Antibody Fv variants against a molybdopterin synthase subunit

The target is the bacterial molybdopterin synthase sulfur carrier subunit: MKILYFAWLRSKIGVPTETVDLPAEVATVGDLVEWLKTRSPRHAEALANSKVVKVAVNQEHVPYDHPIAATDEVALFPPVTGG

The starting Fv, numbered sequentially along each chain, is: VH: EVQLVESGGGLVQPGGSLRLSCAASGFTLTDYDMNWVRQAPGKGLEWVGEILSPSNDDTTHYAESVKGRFTISRDDSKNSLYLQMNSLKTEDTAVYYCARENDYDDDGDDPEYGLDPWGQGTTVTVSS VL: DIVMTQTPLSLSVTPGQPASISCKSSQSFLLKIMLVRFNWVLQKPGQSPQRLIYEVSNRASGVPDRFSGSGSGTDFTLKISRVEAEDVGVYYCMQSISYPTFGQGTKLEIK

All structures and binding outcomes here are computed predictions, not measurements.

Q: VH Ser53 has no steady contact, VL Leu30 lies against target Gln59, and VL Arg37 meets the like-charged target Arg10. Does VH S53K + VL L30S + VL R37Y hold the target more firmly?

A: No, about as firmly in the prediction, so the start remains the parent. VL Tyr37 packs against target Phe6 and Arg10 and hydrogen-bonds to the Ala7 backbone, but contacts lost elsewhere may offset this.

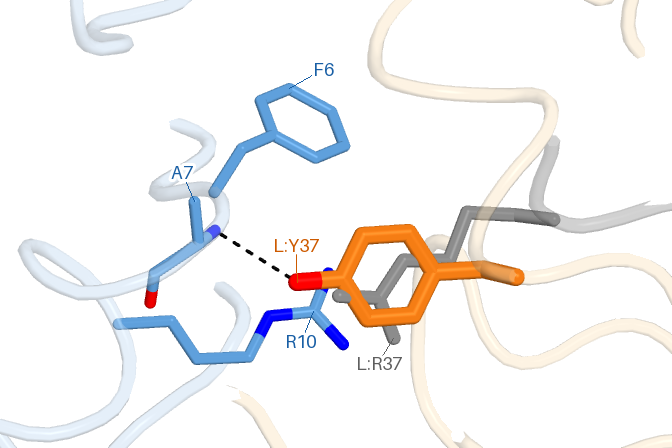
VL R37Y beside target Phe6, Ala7 and Arg10, with the old side chain gray, the new orange and the target blue. Only one of the repeated predictions is pictured each time, with dashes for its possible hydrogen bonds; the text goes by what most predictions agree on, which may be fewer bonds.

Q: VH Leu52 lacks a steady contact, while VL Ser98 grazes target Arg10, Pro16 and Thr17. What happens with VH L52N + VL S98V?

A: Predicted binding weakens. No reliable structure emerges to explain why.

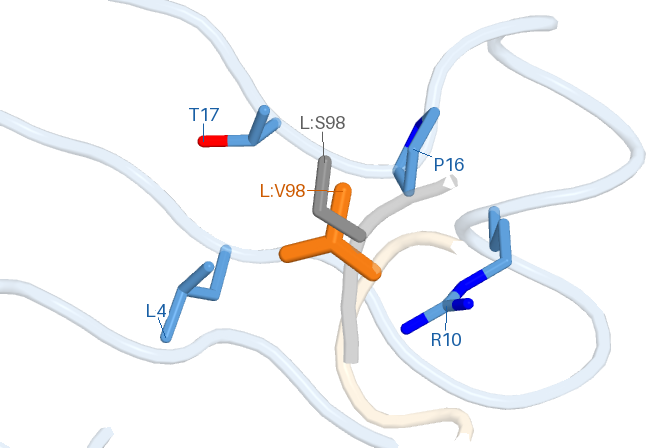
VL S98V beside target Leu4, Arg10, Pro16 and Thr17.

Q: Say we make VH N56F + VH Y104W + VL S98W, whose old residues touch target Ser11, Ala7 and, lightly, Pro16, respectively. Gain, loss or no change?

A: A predicted loss. The binding geometry is uncertain, but three larger aromatics may crowd the interface.

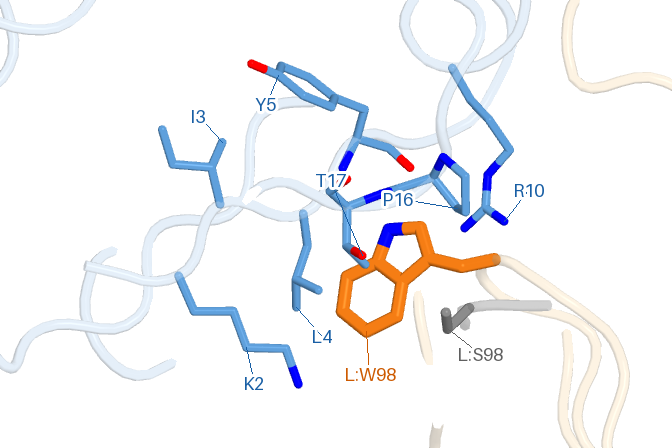
VL S98W, overlaid on the parent's pose, near target Leu4, Pro16 and Thr17.

Q: Would VH P111Y + VL V36M, at two positions without steady target contacts, compromise the hold?

A: No, the modelled hold tightens, and this becomes the parent. Neither new residue steadily touches the target, so the effect may be indirect, perhaps through loop shape.

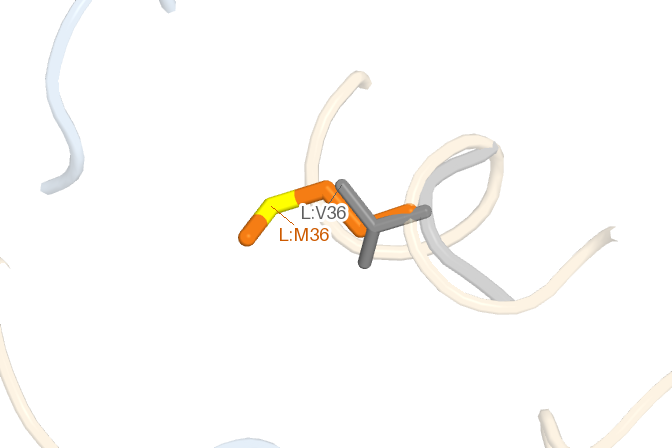
VL V36M, with no target residue close enough to draw.

Q: VH Asp106 hydrogen-bonds to target Trp8, the VL Ser28 backbone bonds to target Gln59, and VL Ser98 skims the surface. Is VH D106S + VL S28G + VL S98F a better binder than the parent?

A: No, it is predicted to be far poorer, with no dependable pose. Glycine may loosen CDR-L1, or phenylalanine may not fit.

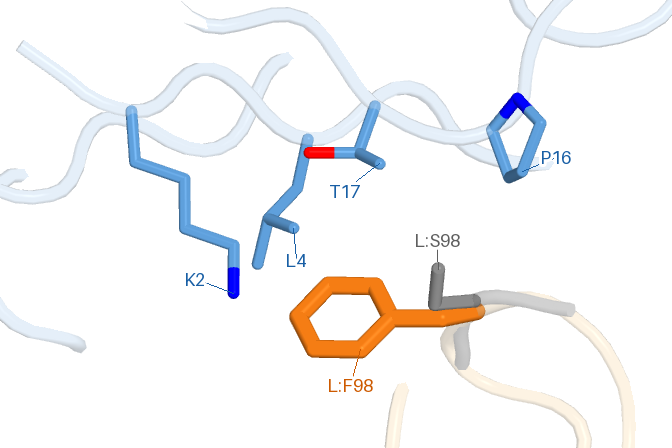
VL S98F beside target Lys2, Leu4, Pro16 and Thr17.

Q: Is VH N56H + VL S28Q + VL I97Y likely to be harmful? The first two positions contact target Ser11 and Gln59, and the isoleucine rests on target Phe6.

A: Yes, severe harm is predicted. The pose is unresolved, though tyrosine could be too bulky beside target Phe6.

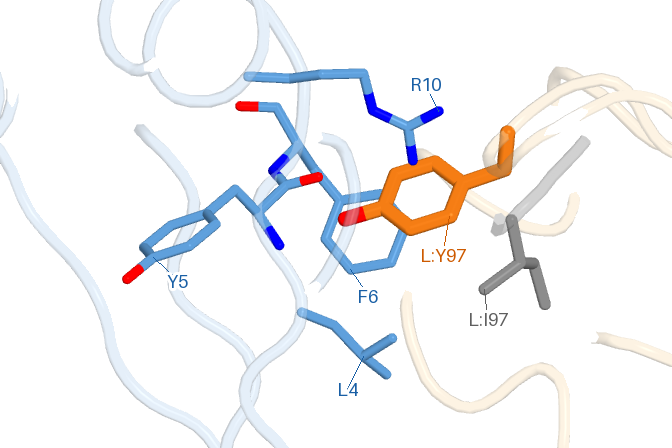
VL I97Y, overlaid on the parent's pose, near target Phe6 and Arg10.

Q: VH Tyr104 and Gly108 have no steady contacts in this parent, and VL Lys32 brushes the target's tail, Thr81 to Gly83. Does VH Y104D + VH G108D + VL K32E bind more firmly?

A: Yes, according to the prediction, and it becomes the parent. Neither aspartate finds a steady partner and VL Glu32 only grazes the tail, so contacts leave the gain unexplained.

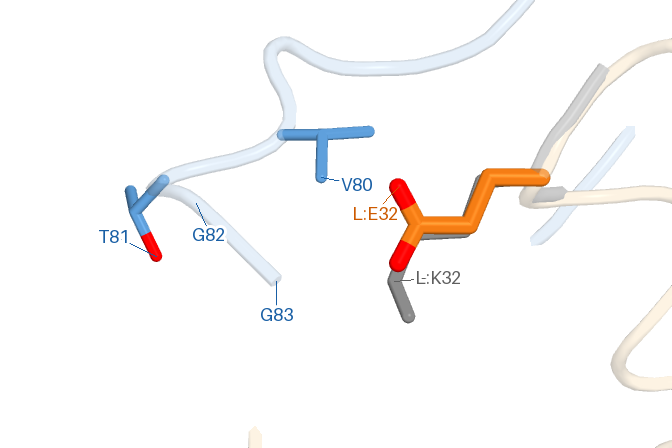
VL K32E beside target Val80 to Gly83.

Q: VH Tyr113 grazes target Ala7, while VL Leu30 and Leu31 press against target Gln59. What happens with VH Y113F + VL L30I + VL L31Y?

A: Computed binding gets much weaker, and the Fv cannot be placed reliably. A ring may not fit where VL Leu31 sat.

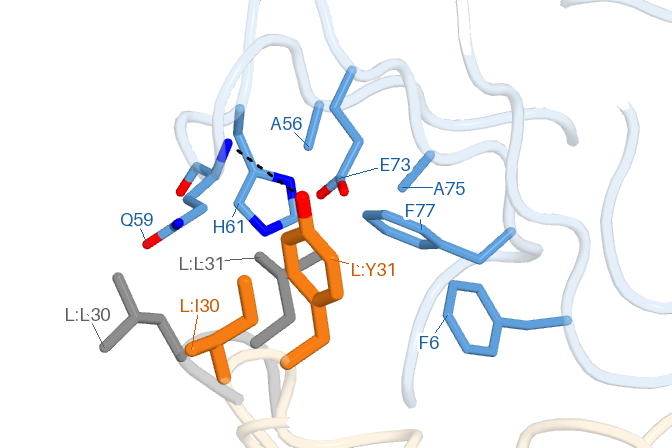
VL L30I + VL L31Y near target Ala56, Gln59 and Phe77.

Q: VL Leu31 touches target Ala56 and Gln59, the VL Ser96 backbone bonds to target Arg10, and VL Tyr99 covers target Pro16. Is VL L31I + VL S96L + VL Y99V a gain, a loss or neither?

A: A large predicted loss, with no trustworthy pose. Aromatic rings pack well against proline, so removing the tyrosine plausibly contributes.

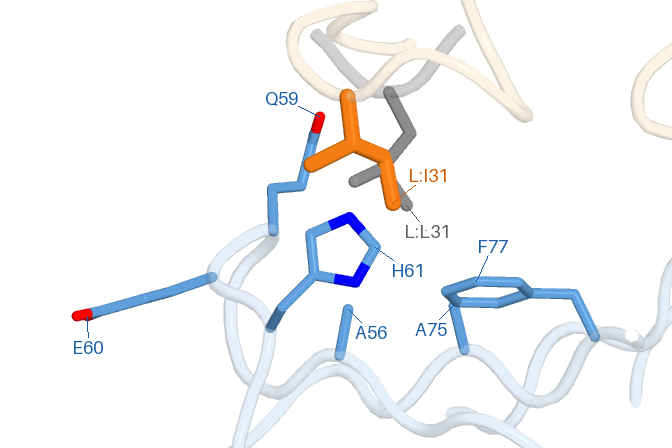
VL L31I near target Ala56, Gln59 and Phe77.

Q: VL Leu31 contacts target Ala56, VL Glu32 skims the tail, and VL Arg37 sits near target Arg10. Would VL L31F + VL E32K + VL R37Y compromise the hold?

A: Yes, badly, in the prediction. The geometry is uncertain, but another setback involving VL Leu31 suggests that its shape matters beyond being hydrophobic.

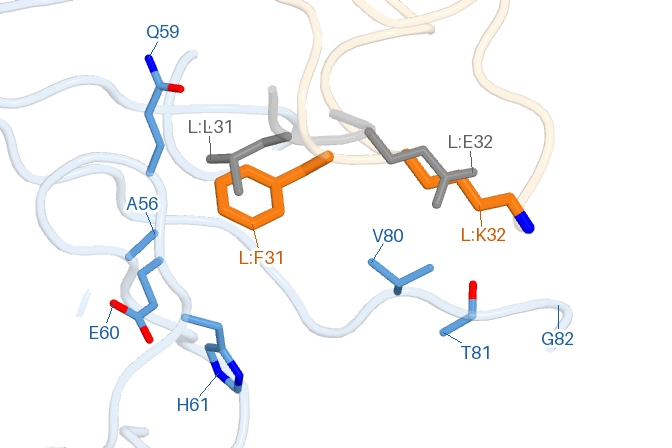
VL L31F + VL E32K near target Ala56, Gln59 and Val80.

Q: Is VL E32H + VL Y99T, changing the residues at the target's tail and Pro16, a better binder?

A: No, it is modelled as far poorer. VL His32 still only brushes the tail, while VL Thr99 loses target Pro16, making the missing ring the likelier cause.

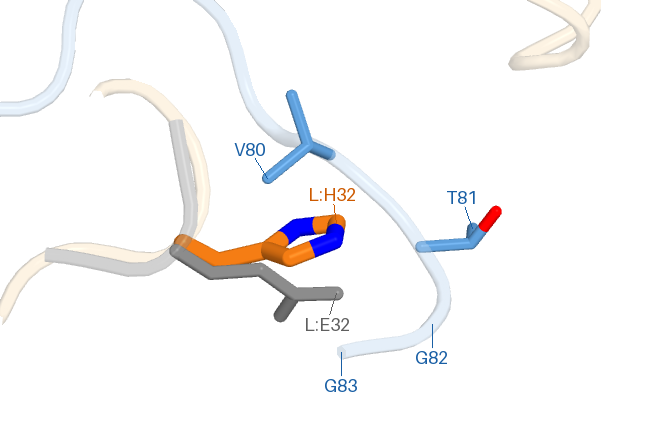
VL E32H beside target Val80 to Gly83.

Q: VH Leu52 grazes target Ser11, VH Asp58 has no steady partner, and VL Arg37 neighbours target Arg10. Is VH L52R + VH D58G + VL R37Y likely to be harmful?

A: Yes, the predicted harm is large. VH Arg52 reaches target Pro16 and VL Tyr37 engages target Phe6 and Ala7, but the pose shifts. Losing VH Asn56's contact with target Ser11 and VH Thr59's bond to target Arg42 may outweigh those additions.

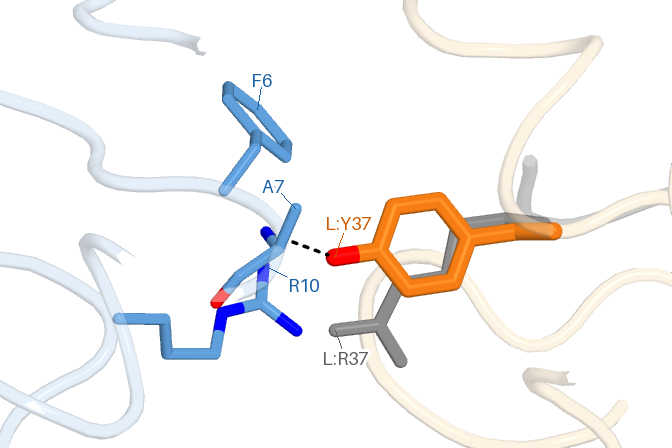
VL R37Y near target Phe6, Ala7 and Arg10, with the parent overlaid on the new pose.

Q: VH Leu52 and Tyr113 lightly touch target Ser11 and Ala7, respectively, and VL Ile97 lies on target Phe6. Does VH L52I + VH Y113F + VL I97R bind more firmly?

A: No, less firmly, as computed. VL Arg97 keeps the packing and forms a salt bridge with target Glu73, but it also approaches target Lys2, whose positive charge may erode the benefit.

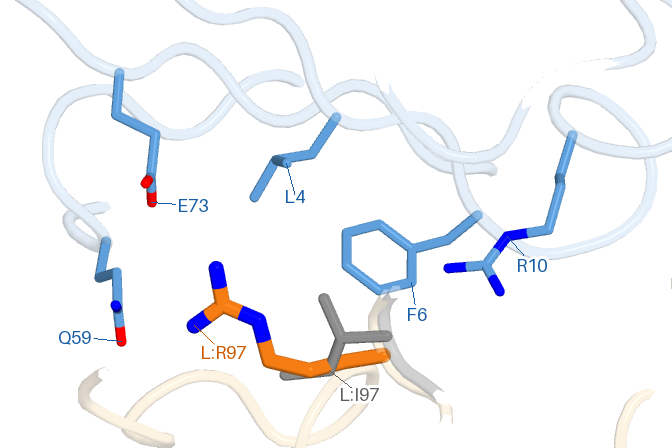
VL I97R near target Phe6, Arg10 and Glu73.

Q: VH Ser53 lacks a steady partner, VL Glu32 grazes the tail, and VL Arg37 faces target Arg10. What happens with VH S53K + VL E32K + VL R37Y?

A: Predicted binding weakens. VL Lys32 meets target Gly83, and VL Tyr37 again engages target Phe6, Ala7 and Arg10. However, the VL Ser28 backbone loses its bond to target Gln59, which may cost more.

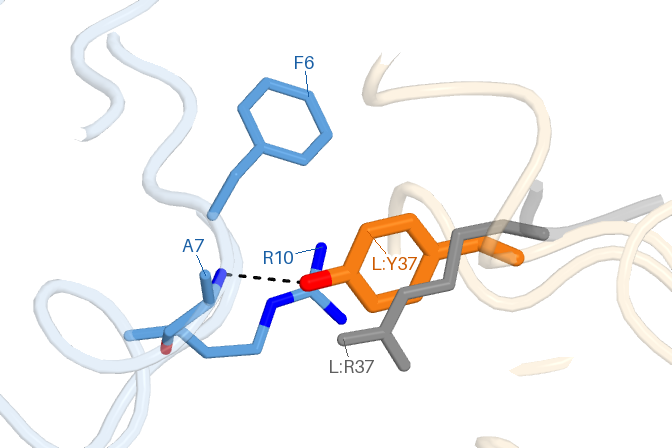
VL R37Y beside target Phe6, Ala7 and Arg10.

Q: VH Asp109 and VL Glu32 brush the tail, and VL Leu30 holds target Gln59. Say we make VH D109G + VL L30R + VL E32K. Gain, loss or no change?

A: A predicted gain, giving a new parent. VH Gly109 bonds backbone to backbone with target Thr81, VL Arg30 keeps target Gln59, and the restored VL Lys32 lies against target Gly82 and Gly83. CDR-H3 also gains packing at target Ala7, Trp8 and Val80. Glycine's flexibility may let that loop settle closer, though no mutation is tested alone.

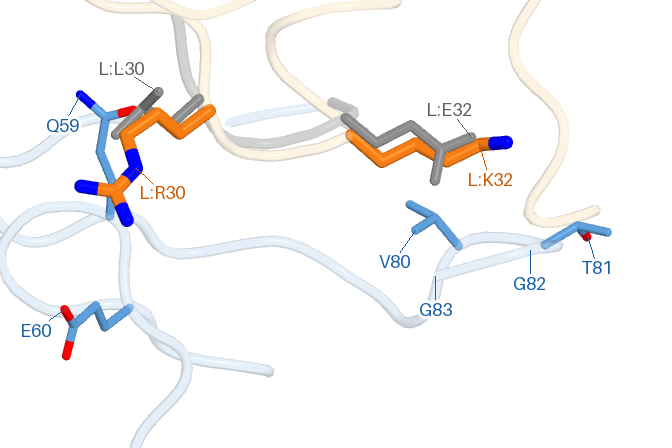
VL L30R + VL E32K near target Gln59 and Val80 to Gly83.

Q: VH Tyr113 and VL Ser98 make only glancing contacts, while VL Lys32 rests on the tail. Would VH Y113F + VL K32R + VL S98T compromise the hold?

A: Yes, the modelled hold is far weaker. VL Arg32 engages target Val80 and Thr81, and VL Thr98 meets target Thr17. But VH Asp105 and Asp107 lose contacts with target Ala7, Trp8 and Ser11, a plausible source of the drop.

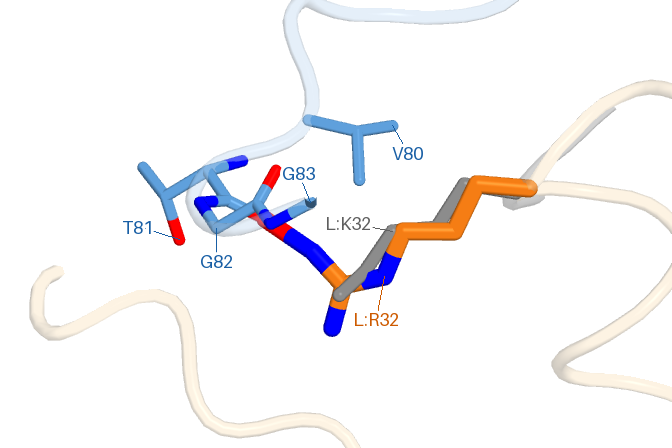
VL K32R beside target Val80 to Gly83.

The best design overall carries VH Y104D + G108D + D109G + P111Y and VL L30R + V36M. It has a confidently modelled interface and is predicted to bind far better than the start: VH: EVQLVESGGGLVQPGGSLRLSCAASGFTLTDYDMNWVRQAPGKGLEWVGEILSPSNDDTTHYAESVKGRFTISRDDSKNSLYLQMNSLKTEDTAVYYCARENDDDDDDGDYEYGLDPWGQGTTVTVSS VL: DIVMTQTPLSLSVTPGQPASISCKSSQSFRLKIMLMRFNWVLQKPGQSPQRLIYEVSNRASGVPDRFSGSGSGTDFTLKISRVEAEDVGVYYCMQSISYPTFGQGTKLEIK

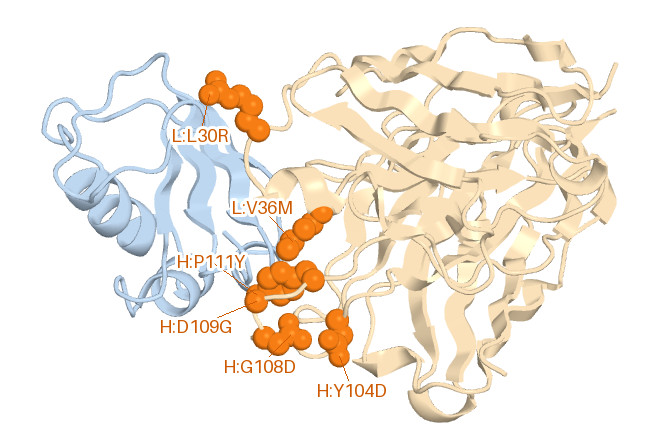
The final complex, with the target pale blue, the binder pale orange and side chains that differ from the start as orange spheres.

The predictions favor an aliphatic core supplied by VL: Leu31 against target Ala56 and Gln59, and VL Ile33, Met34 and Ile97 around target Phe6. They also favor the ring of VL Tyr99 on target Pro16 and a small serine at VL 98. Backbone hydrogen bonds tie VL 28 and 30 to target Gln59, which may explain why VL 30 accepts varied side chains.

On VH, the favored design has an acidic CDR-H3, with Asp105 and Asp107 at target Ala7, Trp8 and Ser11. VH Gly109 and Tyr111 hold the target's tail, while the polar VH Asn56 and Thr59 bond to target Arg42.

The predictions argue against replacing VL Ser28, Leu31, Ile97, Ser98 or Tyr99, or VH Leu52, Asn56 or Tyr113. Every variant doing so fares worse, although each carries other mutations too. Nor do they reward local contacts alone: VL R37Y removes a like-charge pairing and adds packing, yet no variant containing it beats its parent.